Side-chain swaps in an antibody Fv against acylphosphatase

The target was acylphosphatase from Obtectomera: MMAVNKVNSVTADFEVFGKVQGVFFRKFTQKKALELGLKGWVMNTAQGTVIGQLQGPSTAVDDMKLWLQKVGSPKSKIEKAAFRNEGNIKCCAFRTFEIRK

The starting Fv, numbered sequentially along each chain, was: VH: QITLKESGPTLVKPTQTLTLTCTFSGFSLSEGDASVSWIRQPPGKALEWLALIYWDGSNHNNPSLKSRLTVTKDTSKNQVVLTMTNMDPVDTATYYCARETIIQPFAYWGQGTLVTVSS VL: DIQMTQSPSSLSTSVGDRVTITCRASQGKFRSVAWYQQKPGKAPKLLIYETKRLNSGVASRFSGSGSGTDFTFTISSLQPEDVATYFCQQDQNMPKTFGQGTKLEIK

The predicted pose of the binder on its target:
Amino acid sequence: MMAVNKVNSVTADFEVFGKVQGVFFRKFTQKKALELGLKGWVMNTAQGTVIGQLQGPSTAVDDMKLWLQKVGSPKSKIEKAAFRNEGNIKCCAFRTFEIRK
Amino acid sequence: QITLKESGPTLVKPTQTLTLTCTFSGFSLSEGDASVSWIRQPPGKALEWLALIYWDGSNHNNPSLKSRLTVTKDTSKNQVVLTMTNMDPVDTATYYCARETIIQPFAYWGQGTLVTVSS
Amino acid sequence: DIQMTQSPSSLSTSVGDRVTITCRASQGKFRSVAWYQQKPGKAPKLLIYETKRLNSGVASRFSGSGSGTDFTFTISSLQPEDVATYFCQQDQNMPKTFGQGTKLEIK
Repeated sequence: MMAVNKVNSVTADFEVFGKVQGVFFRKFTQKKALELGLKGWVMNTAQGTVIGQLQGPSTAVDDMKLWLQKVGSPKSKIEKAAFRNEGNIKCCAFRTFEIRK
Repeated sequence: QITLKESGPTLVKPTQTLTLTCTFSGFSLSEGDASVSWIRQPPGKALEWLALIYWDGSNHNNPSLKSRLTVTKDTSKNQVVLTMTNMDPVDTATYYCARETIIQPFAYWGQGTLVTVSS
Repeated sequence: DIQMTQSPSSLSTSVGDRVTITCRASQGKFRSVAWYQQKPGKAPKLLIYETKRLNSGVASRFSGSGSGTDFTFTISSLQPEDVATYFCQQDQNMPKTFGQGTKLEIK
């Protein structure tokens, strides 16, 4: 009964620019992604940005994209978020949403 | 530094399966954010993206080629392998592998290998 | 699939001239386009990504702009070594797609 024929999910790669390191951005990203039921990961870059991948229902991914563009962590100052490699997927490659080093 | 090189047959017959190997150095597909794509260019025509494979093994194929493509990796050998079934003369092209990261698109390419499909 | 259509398909101009090549996406709203240079027998070389971000080691005479569906690549002052074919690419939506190319020559 609980076997779902098909999960209509999408994937997106992201990079967030601005004051986004040292402001708990990754922790808040993980929290928000889990609240939306999303899978993926997030990490800091040497370039001072935050990157990762998002996977899940298209509406949840869209909500997360808006959060990454406009909201972020309380002390962050987001300049922009860029998204790449967006497309449909049949199932998520990740089991949860992780912070990576 | 970062290099990639394609290897495999240069001549295949129609209906045969093509297997190409991309051997790379200067980065790893076991950690980080790198992915490797396969891209082809028929003589005198536009580049066509075929497939990518991420460092974690997840991958995406061009839907126009659907079930003809399989991409896999062997991280211990720094290799990515493309398999393409049911080759046809229209598949004659130079085949490239290229590296991207989440930040930067295809900054590093192999030299390419011409694959001719003919009887 | 997103088609990327370049204009013009070929261009012949003089050293020192300003060159403009355009690229149009068939649909969608894009913020990120890449531009490549390809010389005969060689793999493409990345010049610009994220619409206007110069790749490391690329001369400052190359620039890019645009948004939505319309993107522009400019060479401010054409040099002899710029003879090549130029391609745009969108990598926001899969499958990634390339323009058909613009062949640039010097007269």

All structures and changes in binding described here were predicted, not measured.

The first design, heavy-chain W55→D / light-chain K96→E, was predicted to bind far worse than the starting Fv, which remained the baseline. The tryptophan had rested against target R100, and the lysine had hydrogen-bonded to target N85 despite the nearby positive charge of R84. The variant could not be placed reliably on the target, so its contacts were unknown and neither swap could be singled out.

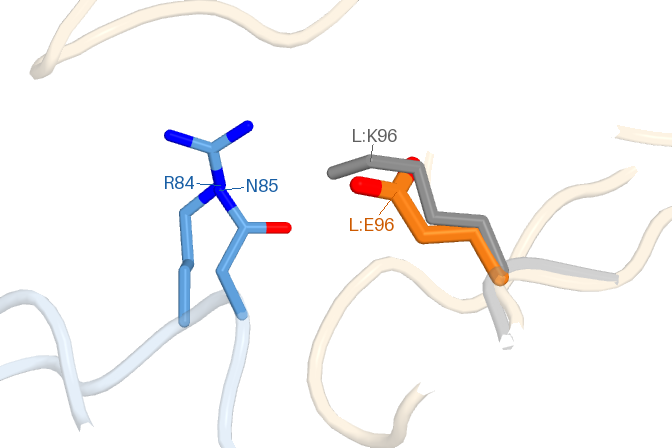
Light-chain K96→E is overlaid on the earlier pose near target R84 and N85, with the old side chain gray, the new one orange and target residues blue. These views use one predicted model apiece and draw its polar contacts as dashes; the text counts only contacts that most of the models share.

With heavy-chain G32→P / light-chain D91→Y, computed binding went up, and this design became the baseline. Proline grazed target W41, M43 and R100, where glycine had made no steady contact. Tyrosine gave up the aspartate's salt bridge to target R84 but kept the packing there and the backbone hydrogen bond to N85. Target R84 also traded its salt bridge with heavy-chain E100 for one with light-chain E50 and gained a hydrogen bond to light-chain S32. Either this rearrangement or the proline's nonpolar ring may have helped.

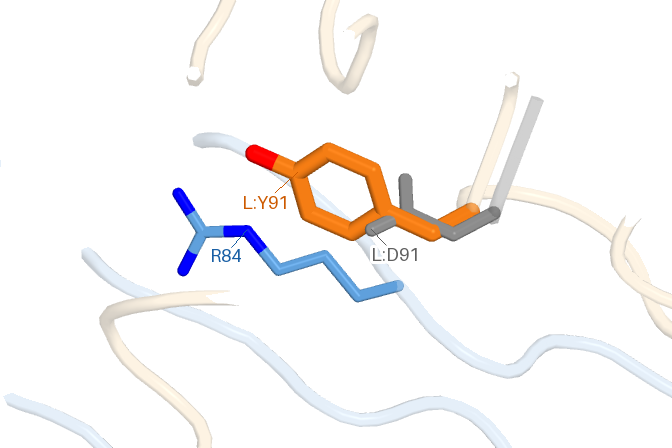
Light-chain D91→Y is shown with target R84.

Heavy-chain D33→M/L52→Y was predicted to diminish binding sharply and was dropped. Methionine packed against target M43 and I51, where aspartate had only brushed I51, and position 52 stayed in marginal contact with target N85. Light-chain R53 gained contact with target F17, while light-chain K96 lost its packing on N85. These changes did not readily explain so large a decline.

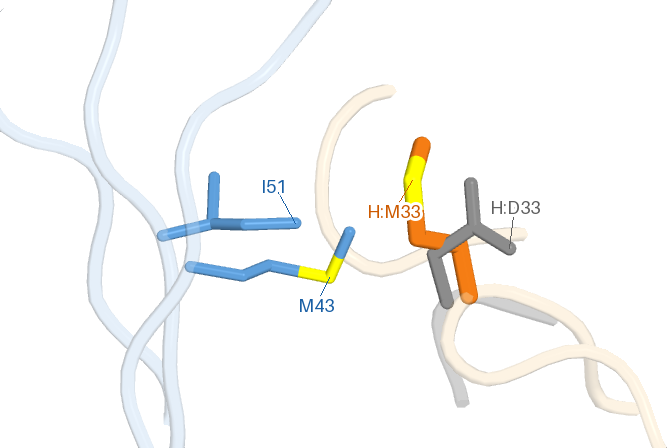
Heavy-chain D33→M is shown with target M43 and I51.

Heavy-chain E100→L / light-chain M94→L left computed binding about the same, and the baseline stood. Position 100 lost only a faint contact with target N85. At position 94, leucine reproduced methionine's packing on target N85 and E86 and its backbone hydrogen bond to E86, as a similarly sized nonpolar residue might.

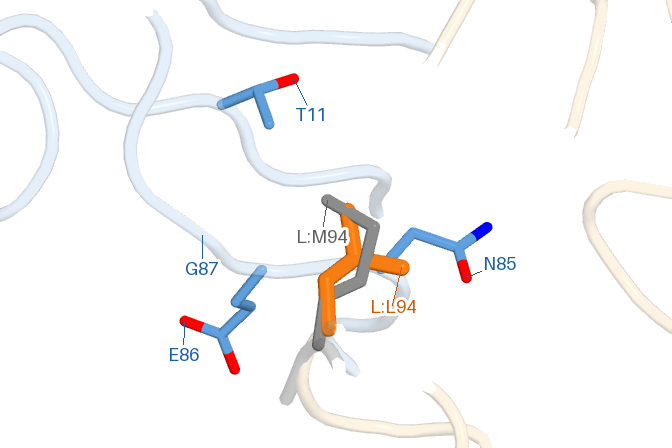
Light-chain M94→L appears beside target T11, N85, E86 and G87.

The design carrying heavy-chain D56→S/N59→E outperformed the baseline in silico and replaced it. Aspartate had skimmed target A93 and F94, whereas serine settled against F94, and heavy-chain Y54 gained packing on target D13. A small neutral residue may sit more easily beside an aromatic ring than a carboxylate does. Position 59 had no steady contact before or after, but its contribution could not be excluded.

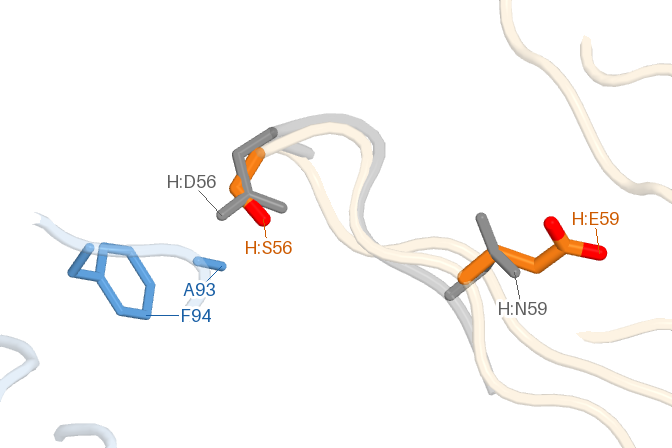
Heavy-chain D56→S/N59→E is shown with target A93 and F94.

Computed binding went down with heavy-chain L52→T / light-chain S32→Q, and neither swap was kept. Glutamine preserved serine's hydrogen bond and packing with target R84, while threonine lost leucine's slight contact with N85. Nearby, heavy-chain Y54 lost its hydrogen bonds to target D13 and N85, which may have outweighed a new salt bridge between light-chain E50 and target K80.

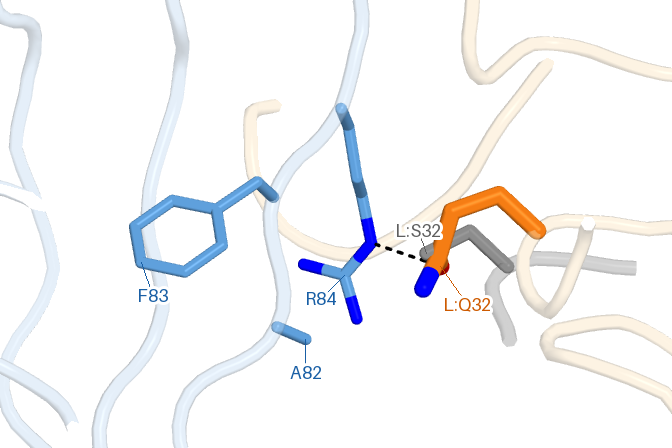
Light-chain S32→Q appears beside target A82, F83 and R84.

Heavy-chain W55→L/E100→Y underperformed in silico and was set aside. Tyrosine kept glutamate's hydrogen bond to target N85 and added packing there, but leucine lost the tryptophan's contacts with target F94 and R100. Removing the broad indole ring was a plausible cause, although heavy-chain Y54 also stopped packing against target D13.

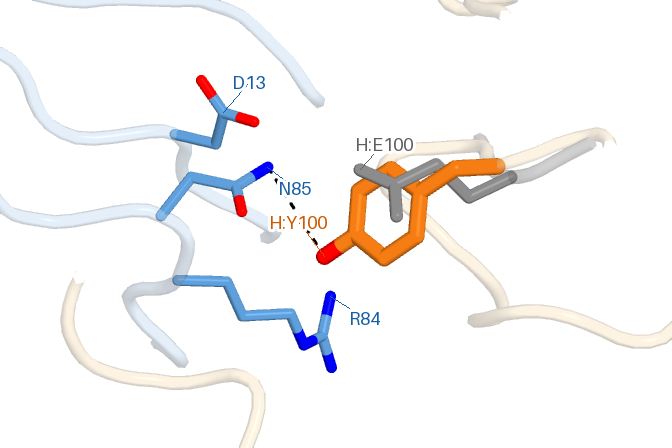
Heavy-chain E100→Y is shown with target D13, R84 and N85.

Heavy-chain E100→Y/I102→E was predicted to bind far worse and was discarded. In the baseline, E100 had hydrogen-bonded to target N85, and I102 had nestled among target D13, W41, I51 and G52. No dependable pose emerged for the variant. Forcing a carboxylate into a largely nonpolar site beside the target's D13 was probably costly, though that swap was not tested alone.

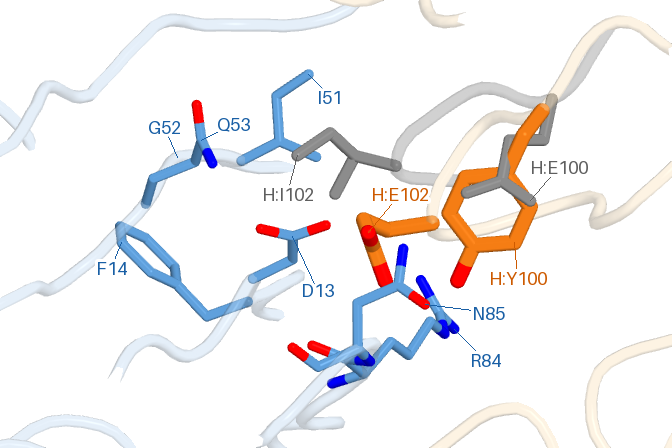
Heavy-chain E100→Y/I102→E is overlaid on the earlier pose near target D13, I51, G52, R84 and N85.

Light-chain K29→V/Q92→S was predicted to diminish binding, so the baseline held. Position 29 made no steady contact in either form, and serine kept glutamine's backbone hydrogen bonds to target N85 and E86. However, light-chain R31 no longer packed against target K80, and light-chain S32 let go of R84, suggesting an indirect effect on the loop that carries position 29.

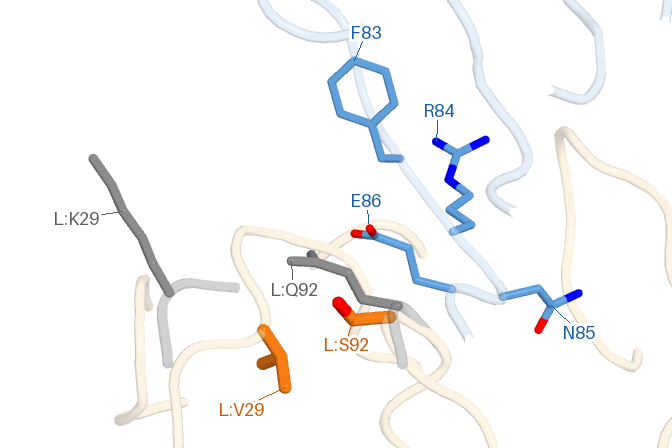
Light-chain K29→V/Q92→S is shown with target F83, R84, N85 and E86.

For heavy-chain I102→R / light-chain Y91→D, computed binding went down steeply, and the design was rejected. Arginine kept contact with target I51 and the backbone bond to R84, but left D13, W41 and G52 to reach T45 and Q47. Aspartate restored the original salt bridge to target R84. The added polar contacts apparently could not make up for losing the isoleucine, the tyrosine or both.

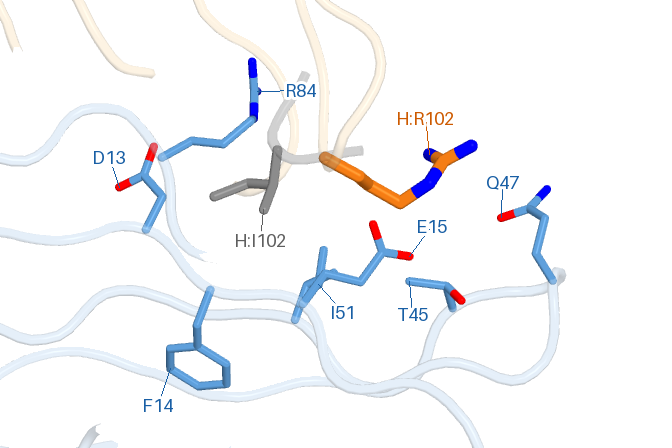
Heavy-chain I102→R appears among target D13, T45, Q47, I51 and R84.

Light-chain R31→K/K96→S underperformed by a wide margin in silico and was not retained. Arginine had packed against target K80, whereas the new lysine only grazed A81. Serine at position 96 lost the hydrogen bond to target N85, and heavy-chain Y54 lost its own bond to that residue. Depriving N85 of these partners may have accounted for much of the decline.

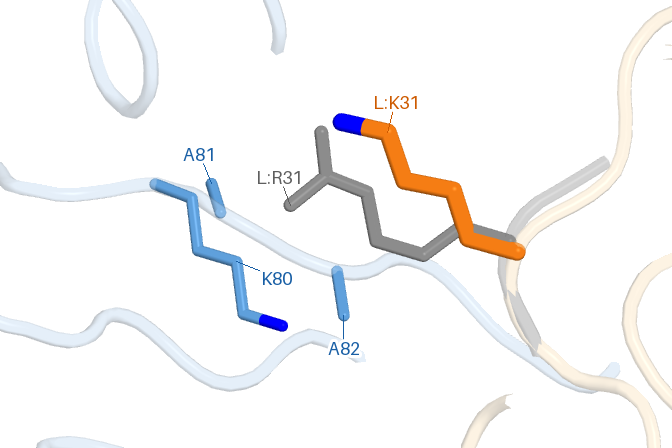
Light-chain R31→K is shown with target K80, A81 and A82.

Heavy-chain D33→G/S35→A was predicted to boost binding and became the baseline. Glycine gave up aspartate's packing on target I51 and just brushed W41, while position 35 had no steady contact either way. Heavy-chain I102 gained contact with target Q53 as heavy-chain Y54 lost packing on D13 and Q53. The contacts offered no clear explanation, though glycine may have let the loop settle differently.

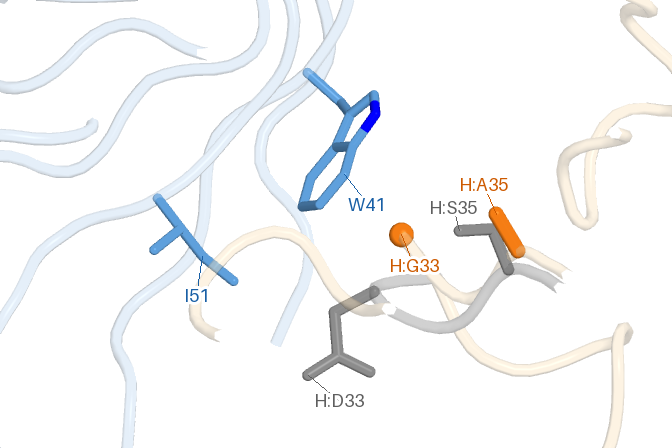
Heavy-chain D33→G/S35→A is shown with target W41 and I51.

Heavy-chain I102→V / light-chain Q92→S was predicted to bind about as well as the baseline, which was kept. The shorter valine lost target Q53 but still packed against D13, W41 and I51, and serine again preserved the backbone bonds at position 92. This tolerance hinted that light-chain K29→V had been the costly swap in the earlier pairing with Q92→S.

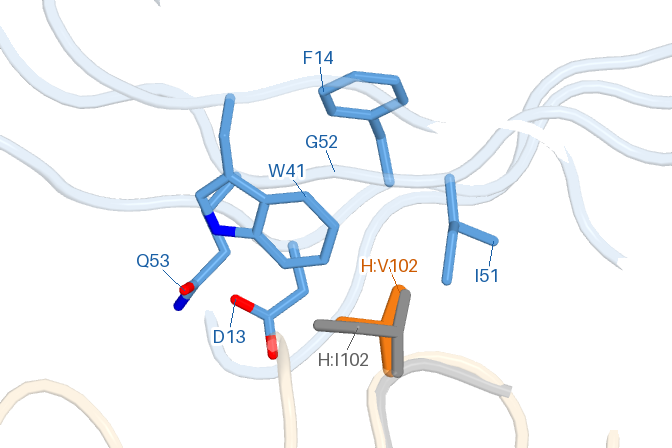
Heavy-chain I102→V is shown with target D13, W41, I51 and Q53.

With heavy-chain I102→V / light-chain M94→L, computed binding went down, leaving the baseline in place. Valine again lost target Q53, while leucine matched methionine's contacts with N85 and E86. Each swap had appeared in a neutral design, so small costs may have added up, but the contacts did not show why this pair fared worse.

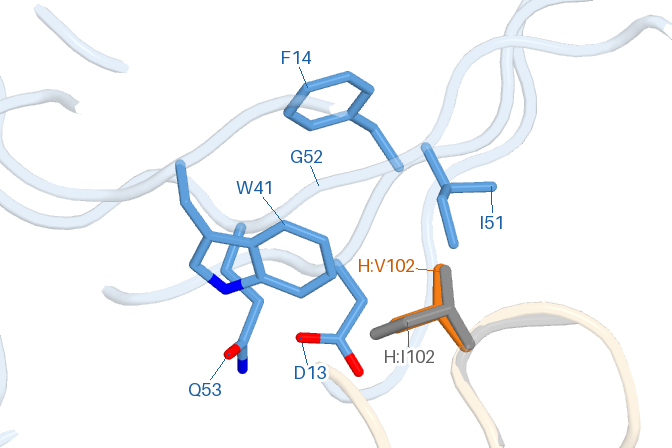
Heavy-chain I102→V appears among target D13, F14, W41, I51, G52 and Q53.

Light-chain R31→E/K96→N was predicted to bind worse and was not carried forward. Glutamate replaced arginine's like-charge packing against target K80 with a salt bridge, and asparagine kept a hydrogen bond to N85. Meanwhile, light-chain S32 lost its hydrogen bond to target R84 and heavy-chain I103 came away from target E15, losses that may have outweighed the better charge match.

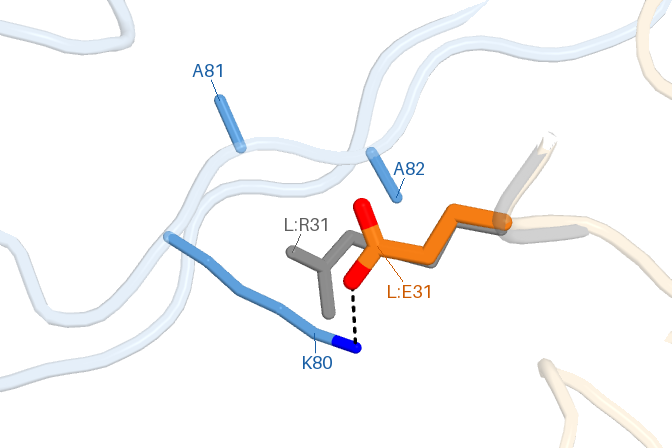
Light-chain R31→E is shown with target K80, A81 and A82.

Heavy-chain I102→V / light-chain N93→K made essentially no difference to computed binding, and the baseline stayed. Valine retained all of isoleucine's contacts except target Q53, and lysine, like asparagine, scarcely reached target E86.

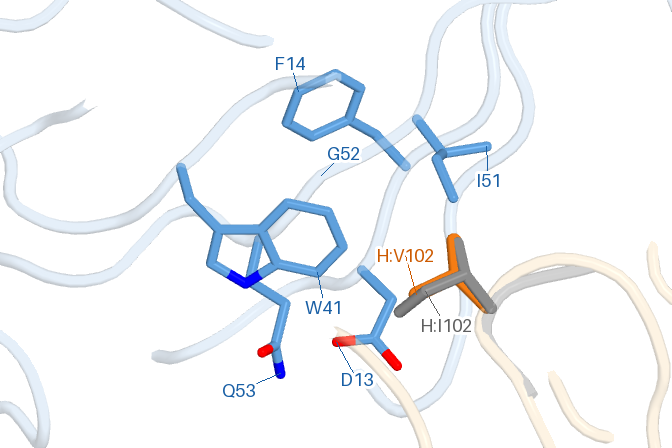
Heavy-chain I102→V appears beside target D13, W41, I51 and Q53.

The best design combined heavy-chain G32→P/D33→G/S35→A/D56→S/N59→E with light-chain D91→Y. It was predicted to bind far better than the starting Fv, and its interface was modelled with confidence.

Its sequence was: VH: QITLKESGPTLVKPTQTLTLTCTFSGFSLSEPGAAVSWIRQPPGKALEWLALIYWSGSEHNNPSLKSRLTVTKDTSKNQVVLTMTNMDPVDTATYYCARETIIQPFAYWGQGTLVTVSS VL: DIQMTQSPSSLSTSVGDRVTITCRASQGKFRSVAWYQQKPGKAPKLLIYETKRLNSGVASRFSGSGSGTDFTFTISSLQPEDVATYFCQQYQNMPKTFGQGTKLEIK

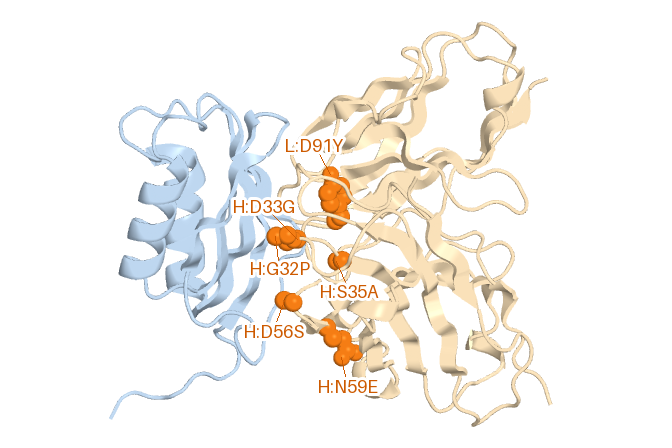
The final complex is shown with the target pale blue, the binder pale orange and the side chains that differ from the start as orange spheres.

The predictions favored a binder that held the target's R84 to E86 segment through both backbone and side chains. Light-chain Y91, Q92 and M94 supplied backbone hydrogen bonds, which survived the side-chain changes tried there. Light-chain S32 and E50 engaged target R84, while heavy-chain Y54 and E100 and light-chain K96 gave target N85 polar partners. Alongside this network, the favored designs placed a branched nonpolar residue at heavy-chain 102, isoleucine or in some pairings valine, against target W41 and I51. They also kept the large aromatic heavy-chain W55 and a small neutral S56 by target F94, with proline, glycine and alanine at heavy-chain 32, 33 and 35.

The predictions disfavored designs with a charge at heavy-chain 102, added bulk at heavy-chain 33 and 52 together, or a replacement for heavy-chain W55 or light-chain K96. Because the swaps came in pairs, these preferences remained inferences. An extra salt bridge was no assurance of better computed binding when existing packing or hydrogen bonds were lost with it.